Side-chain replacements in a nanobody against a lamprey kinase

A loop glycine, set between a run of leucines and a tyrosine, marks the site examined here on dual specificity tyrosine-phosphorylation-regulated kinase 2-like from lampreys (Petromyzontidae). Every structure and every effect on binding described below is predicted by computation, not measured.

The target sequence is: MAKELQGRASDERYGVIRVLDTFQFRGHNCLVVELLKRSLKDVVRKGSAGRIYPRRLREYTGAILDFLLYAKGRGVVHADIKPDNILLTADGKVRVNDFGCSFYLKYKTQTVGGTLPYMAPELLLGYRVTCAVDMWALGCTVAELATGKVLFNSQTYKDHLHRCIEMGSETPDDA

The starting nanobody (VHH) is: DVQLQASGGGSVQAGGSLRLSCVASQNIDDFANMGWYRQVPGSQRERVALIFDHRSAYAGSVEGRFTISRDNAKNSIYLQMNNLKPEDSAVYYCRAVDPRSYWGQGTQVTVSS

In silico complex, binder last:
């Protein structure tokens, strides 16, 4: 069973994990990928400060936005943006990992995966999902990296939707 | 495996009323939301009403005439449809989202002039 890295977006410098080589070994398709050091979740959890300070956070946020802009241009929704999936290379560059929930907007099928605390309200309402769900998840991610605390520490889909709506103070509708 | 059973459709004269029911096979508090959708042949399914938490939302074409409600003890949602018009004729489907979508069987509503 060969597992290809989830990268519907190019494996270019826009923060997608780089594939260094491909080959077959014993009938399996294999990928050689760059070495990744730690996630931003690990940086916050294992760091002495328990959070990421503003200058560094701006740099990481900018890199993730570059990835999201690139993915949007390709019609790709990542669908699982969170600190655990934002990795650092040995030289401190950001890589977005884990495309297991990702999909192309042009296809009818939309996955319902992702991680509850980072889910956009439109996903939970059953609206058409767009690249905007990744922007919502980025906002949740940045808030968590800035404070060291999960922004919406929700336990159920109903609770999460309630919390998201309370923050926005507006009833979702067709607009 | 979630099952939704919609019922209460039928034929009615313009200006009349119908009440649709949808019974879920599990606790409806487990879903992020529930709602009603409708479809006429040759068109896409359109959203009619949503209920989530303590809020309801309606399509503009039915606002003031339709009311969505729920009864958690019966694992059910309802759509009270008043002042029905011929353009309300459609197959009505209930939906539950967690965020996966579950659809009930349709129930036909036919409104005569």
């Amino acid at each position: 069973m060969a597992k290809e890295l989830q990268g519907r977006a190019s494996d270019e410098r826009y923060g997608v994990i780089r594939v260094l080589d491909t080959f077959q070994f014993r009938g399996h398709n294999c990928l050689v990928v760059e070495l990744l050091k730690r996630s931003l979740k690990d940086v916050v959890r294992k760091g002495s400060a328990g959070r990421i300070y503003p200058r560094r956070l701006r740099e990481y946020t900018g890199a993730i936005l570059d990835f999201l802009l690139y993915a949007k241009g390709r019609g790709v929704v990542h669908a699982d943006i969170k600190p655990d999936n934002i990795l650092l290379t040995a030289d401190g560059k950001v890589r977005v990992n884990d495309f297991g929930c990702s999909f192309y907007l042009k296809y009818k099928t939309q996955t319902v995966g992702g991680t509850l605390p980072y889910m956009a309200p439109e996903l939970l309402l059953g609206y058409r999902v767009t690249c905007a769900v990744d922007m919502w998840a980025l906002g949740c991610t940045v808030a968590e990296l800035a404070t060291g605390k999960v922004l919406f520490n929700s336990q159920t889909y109903k609770d999460h939707l309630h919390r998201c709506i309370e923050m926005g103070s507006e009833t979702p509708d067709d607009a | 495996d979630v099952q939704l059973q919609a019922s209460g459709g039928g034929s009615v004269q313009a200006g009349g009323s119908l009440r649709l029911s949808c019974v879920a096979s599990q606790n409806i508090d487990d879903f992020a939301n529930m709602g009603w959708y409708r479809q006429v042949p040759g068109s896409q399914r359109e959203r009619v009403a949503l209920i989530f938490d303590h809020r309801s939302a309606y399509a503009g074409s039915v606002e003031g005439r339709f009311t969505i409600s729920r009864d958690n003890a019966k694992n059910s949602i309802y759509l009270q449809m008043n002042n029905l018009k011929p353009e309300d004729s459609a197959v009505y489907y209930c939906r539950a989202v967690d965020p996966r979508s579950y659809w009930g069987q349709g129930t036909q509503v036919t409104v005569s002039s």

Numbering runs sequentially along each chain, without an antibody scheme. Among the residues discussed, those up to 101 belong to the binder and those from 110 onward to the target.

At the start, binder Asn33 and Arg95 hydrogen-bond to the target backbone from Leu124 to Gly126. Phe52 lies against Leu125 and Leu161, Asp53 hydrogen-bonds to His162, and Asp29 forms a salt bridge with Lys158. Each mutant is made from, and compared with, the best design so far, called the baseline.

Tyrosine in place of Arg55, with isoleucine in place of Val97, leaves predicted affinity about level, and the baseline stands. In CDR2, the tyrosine only grazes target His162 and Ile165, whereas arginine rests on Ile165. In CDR3, the isoleucine keeps Leu124 but loses Gly126, so neither replacement adds firm packing.

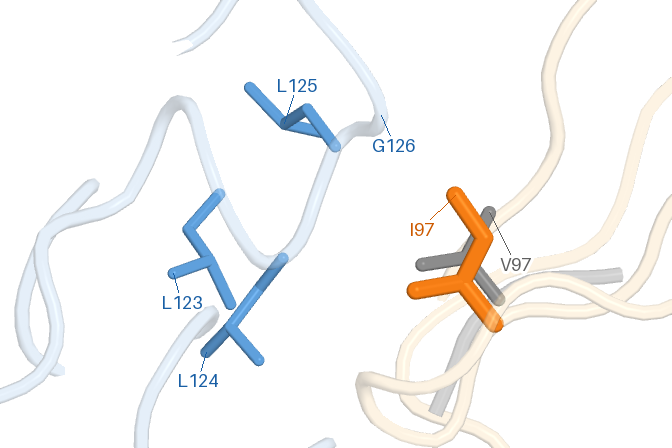
Isoleucine in place of Val97 near target Leu124 and Gly126, with the old side chain gray, the new one orange and target residues blue. Only one of the repeated predictions is pictured each time, with dashes for its possible hydrogen bonds; some don't hold up in repeat predictions, and the text doesn't count them.

Valine in place of Ala32, in CDR1, is also neutral by the score and is not kept. It reaches target Leu161 as well as Leu124 and Tyr157, but binder Val97 and Asp98 lose their packing, which may cancel the benefit.

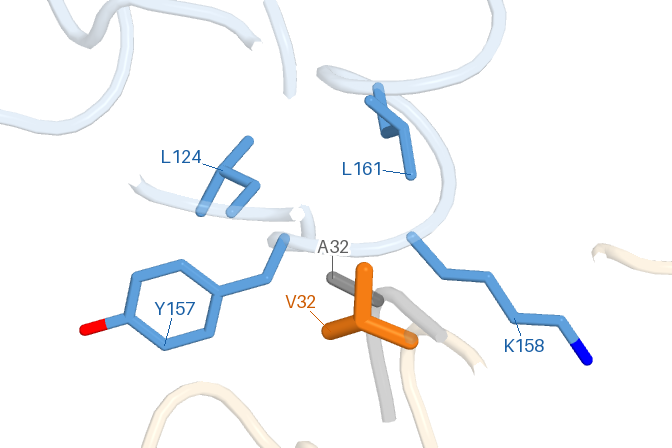
Valine in place of Ala32 among target Leu124, Tyr157 and Leu161.

Alanine in place of Pro99, with tryptophan in place of Arg100, gives a predicted loss. In the baseline, the CDR3 proline touches target Met119, Leu123 and Tyr157, and the arginine touches Val112. The mutant cannot be placed reliably, so its contacts offer no explanation.

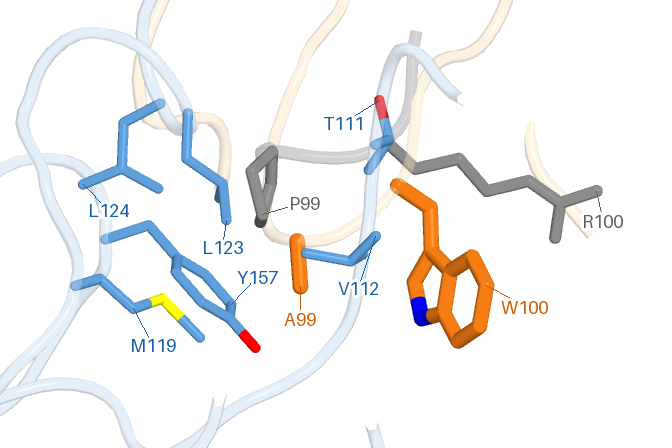
Alanine in place of Pro99 and tryptophan in place of Arg100, near target Val112, Met119 and Tyr157.

With glutamate in place of Ala57, predicted affinity rises, and the mutant becomes the baseline. Alanine hardly reaches target Thr171 from CDR2, whereas the longer glutamate lies against it and forms a hydrogen bond, a plausible source of the gain.

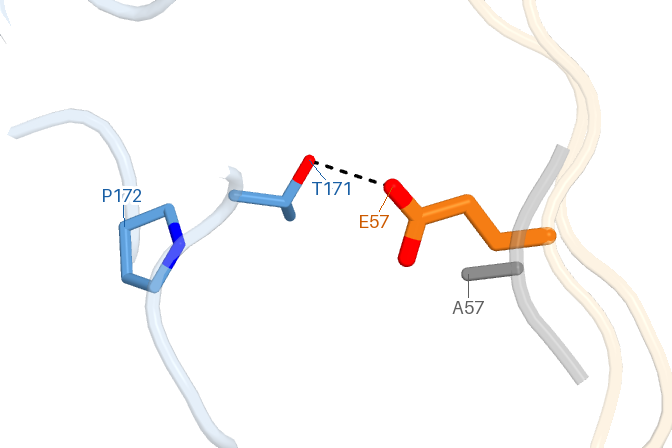
Glutamate in place of Ala57 beside target Thr171 and Pro172.

Tyrosine in place of Phe52, with isoleucine in place of Val97, is superior by the score, and both are carried forward. The ring keeps target Leu125 and Leu161 and adds Ile165, while Ile97 touches only Leu124. Binder Glu57 shifts its hydrogen bond from Thr171 to Tyr127. Wider coverage of the hydrophobic patch may help, but neither replacement is tested alone.

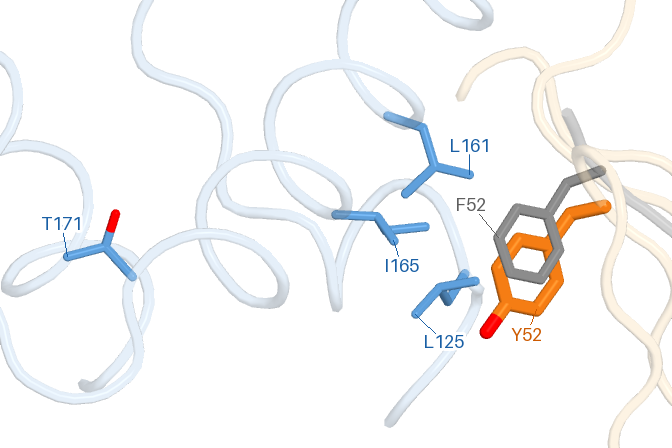
Tyrosine in place of Phe52, with target Leu125, Leu161 and Ile165.

Threonine in place of Ser56 makes the modelled interaction stronger and joins the baseline. Neither residue has a lasting target contact, so this CDR2 effect is presumably indirect. Elsewhere, binder Asn33 gains a hydrogen bond to the Leu125 backbone, and the Asp29 backbone gains one to Lys158.

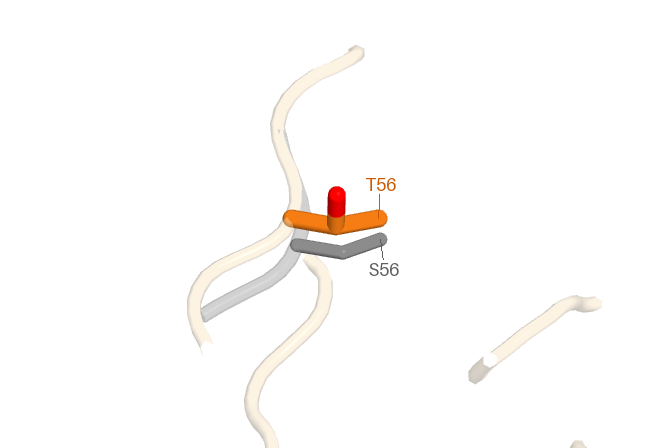
Threonine in place of Ser56, with no target residue close enough to draw.

With methionine in place of Tyr52 and isoleucine in place of Pro99, predicted affinity falls steeply. The pair removes the aromatic ring from the hydrophobic patch and the rigid proline from target Tyr157. No dependable arrangement emerges, and either replacement could be responsible.

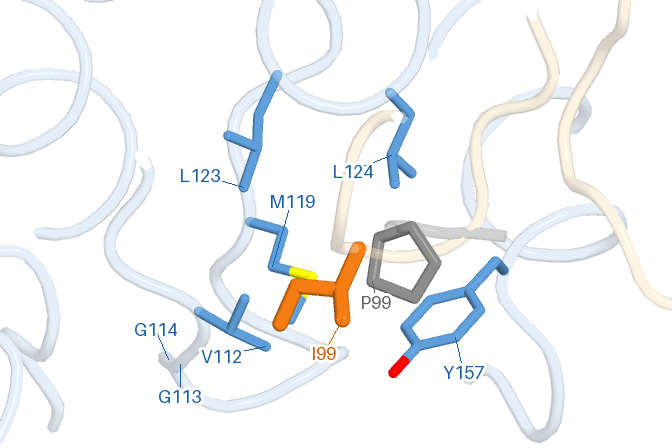
Isoleucine in place of Pro99 near target Met119, Leu123 and Tyr157.

Tyrosine in place of Ser101, in CDR3, is inferior by the score. Serine has no steady partner, while tyrosine touches target Gln110, Val112 and Gly126 and hydrogen-bonds to the Leu123 backbone. However, binder Asn33 and Arg95 lose their bonds to Leu125 and Gly126, suggesting that the new contacts displace more useful ones.

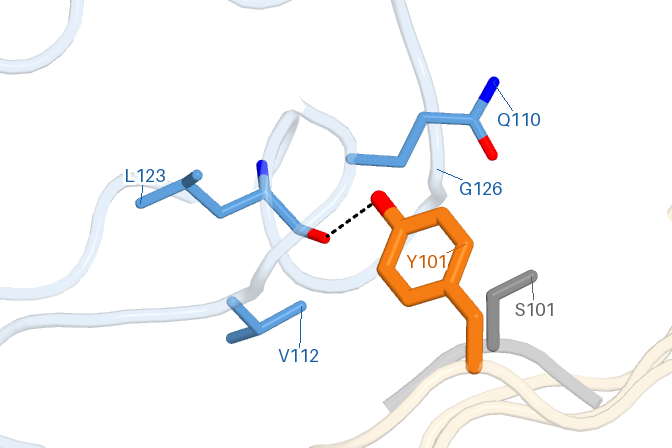
Tyrosine in place of Ser101 among target Gln110, Val112, Leu123 and Gly126.

Histidine in place of Arg55 weakens the modelled interaction. Contact with target Ile165 survives, but the salt bridge that arginine makes with Glu166 in this baseline disappears, probably because histidine is shorter and mostly uncharged.

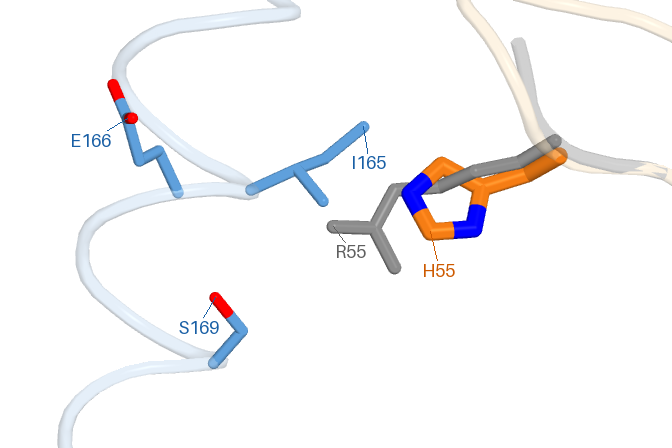
Histidine in place of Arg55 beside target Ile165 and Glu166.

Lysine in place of both Asn33 in CDR1 and Arg95 in CDR3 brings a large predicted loss, with no trustworthy placement of the binder. Both original residues hydrogen-bond to the target backbone. A flexible lysine may be unable to reproduce the geometry of their planar groups.

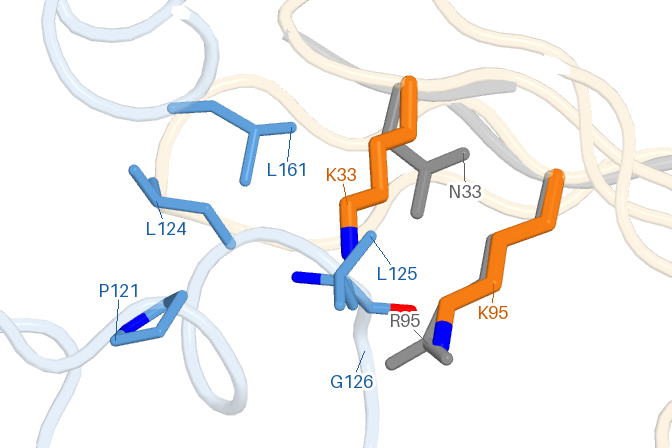
Lysine in place of Asn33 and Arg95, laid onto the baseline's pose near target Leu124, Leu125 and Gly126.

Leucine in place of Asn33 is far inferior by the score, and its binding geometry is uncertain. Leucine resembles asparagine in size, but its side chain cannot hydrogen-bond to the backbone of target Leu124 and Leu125, which suggests that this position needs polarity.

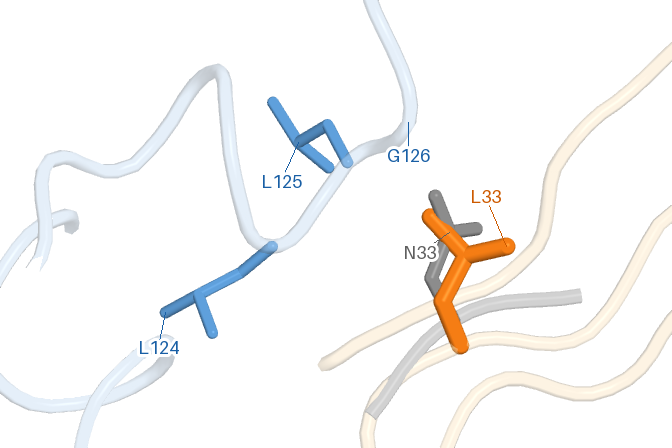
Leucine in place of Asn33 beside target Leu124, Leu125 and Gly126.

Methionine in place of Phe31, with phenylalanine in place of Leu50, makes the modelled interaction much weaker. In the baseline, Phe31 of CDR1 only brushes target Lys158, while Leu50 of CDR2 sits against Tyr127. A larger ring might crowd that loop, but there is no reliable structure to confirm this.

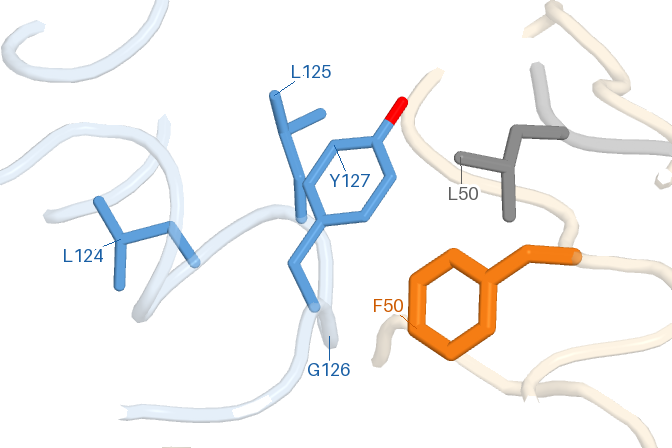
Phenylalanine in place of Leu50 near target Leu125 and Tyr127.

Serine in place of Asn33, with glycine in place of Asp98, yields a predicted gain, and both enter the baseline. Serine retains the hydrogen bond to the target Leu124 backbone and still touches Leu125, though without bonding to it. Gly98 in CDR3, like the aspartate, makes only marginal contact. Binder Ala32 now reaches Leu161 and Asp53 reaches Ile165, so the two smaller residues may together let the loops settle differently.

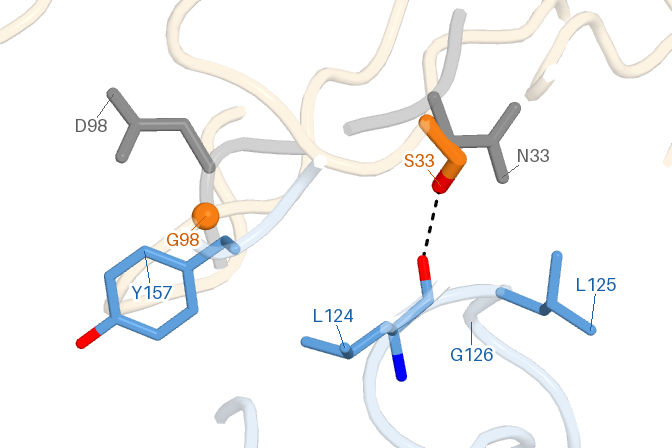
Serine in place of Asn33 and glycine in place of Asp98, with target Leu124, Leu125 and Tyr157.

With glycine in place of Ser33 and tyrosine in place of Asp53, predicted affinity falls sharply, and the binder finds no convincing position. The pair removes the side chains that hydrogen-bond to target Leu124 and His162, and both losses may contribute.

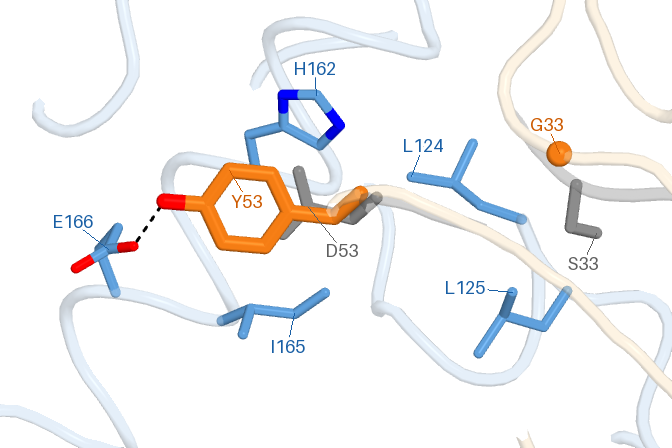
Glycine in place of Ser33 and tyrosine in place of Asp53, near target Leu124, His162 and Ile165.

Tryptophan in place of Asp29, with phenylalanine in place of Pro99, is inferior by the score. The CDR1 tryptophan trades the salt bridge with target Lys158 for packing and a backbone hydrogen bond, while phenylalanine meets Tyr157 just as proline does. The cost may lie in the missing charge or in altered loop shape.

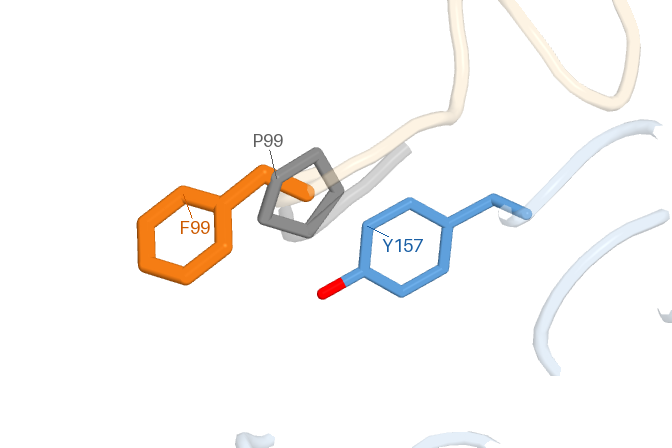
Phenylalanine in place of Pro99 beside target Tyr157.

Isoleucine in place of Asp53, in CDR2, produces a predicted loss. It lies against target Leu161 and His162 but gives up Ile165 and the hydrogen bond to the histidine. Hydrophobic contact apparently does not make up for that polar pairing.

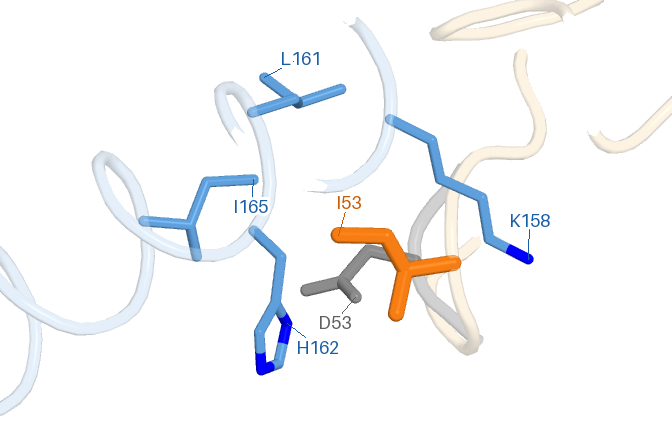
Isoleucine in place of Asp53 among target Leu161, His162 and Ile165.

With glutamate in place of Tyr52 and leucine in place of Ile97, the modelled interaction gets far weaker. Glutamate keeps target Leu161 and hydrogen-bonds to His162 but loses Leu125 and Ile165. Leucine preserves the isoleucine's contacts and adds Gly126, so a charge on the hydrophobic patch is the likelier cause, although it is not isolated.

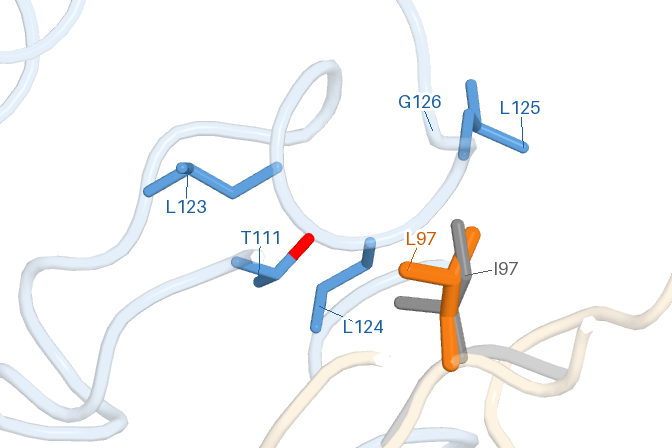
Leucine in place of Ile97 near target Leu124, Leu125 and Gly126.

The best design carries Ser33, Tyr52, Thr56, Glu57, Ile97 and Gly98. It is far superior to the start by the score, and its interface is predicted with moderate confidence.

Its sequence is: DVQLQASGGGSVQAGGSLRLSCVASQNIDDFASMGWYRQVPGSQRERVALIYDHRTEYAGSVEGRFTISRDNAKNSIYLQMNNLKPEDSAVYYCRAIGPRSYWGQGTQVTVSS

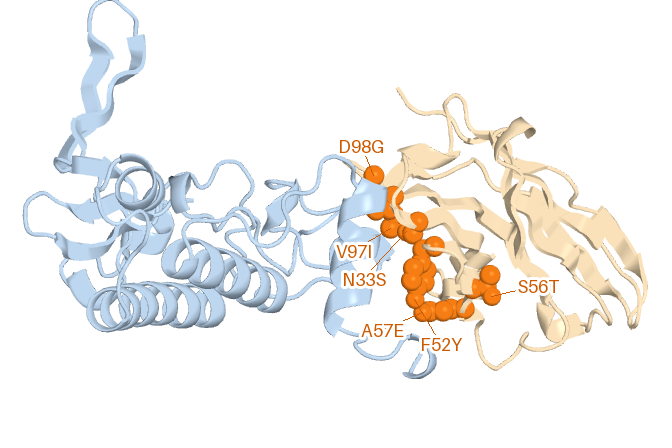
The whole final complex, with the target pale blue, the binder pale orange and side chains that differ from the start as orange spheres.

The predictions favor a binder that meets the target backbone from Leu124 to Gly126 with hydrogen-bond donors, here a small polar residue at 33 and arginine at 95. They also favor an aromatic ring at 52 over Leu125, Leu161 and Ile165, with Ala32, Leu50, Ile97 and Pro99 supplying the surrounding packing. Acidic side chains appear to suit the polar partners, with Asp53 at His162, Glu57 at Tyr127 and, less certainly, Asp29 at Lys158. Threonine is preferred at 56 despite lacking a steady contact.

The predictions argue against leucine at 33, isoleucine at 53, histidine at 55 and tyrosine at 101. Paired replacements further caution against removing the ring at 52, enlarging Leu50 or replacing Pro99. On this target, added packing tends to bring a predicted loss when it costs an existing hydrogen bond to the target backbone or a salt bridge at the replaced position.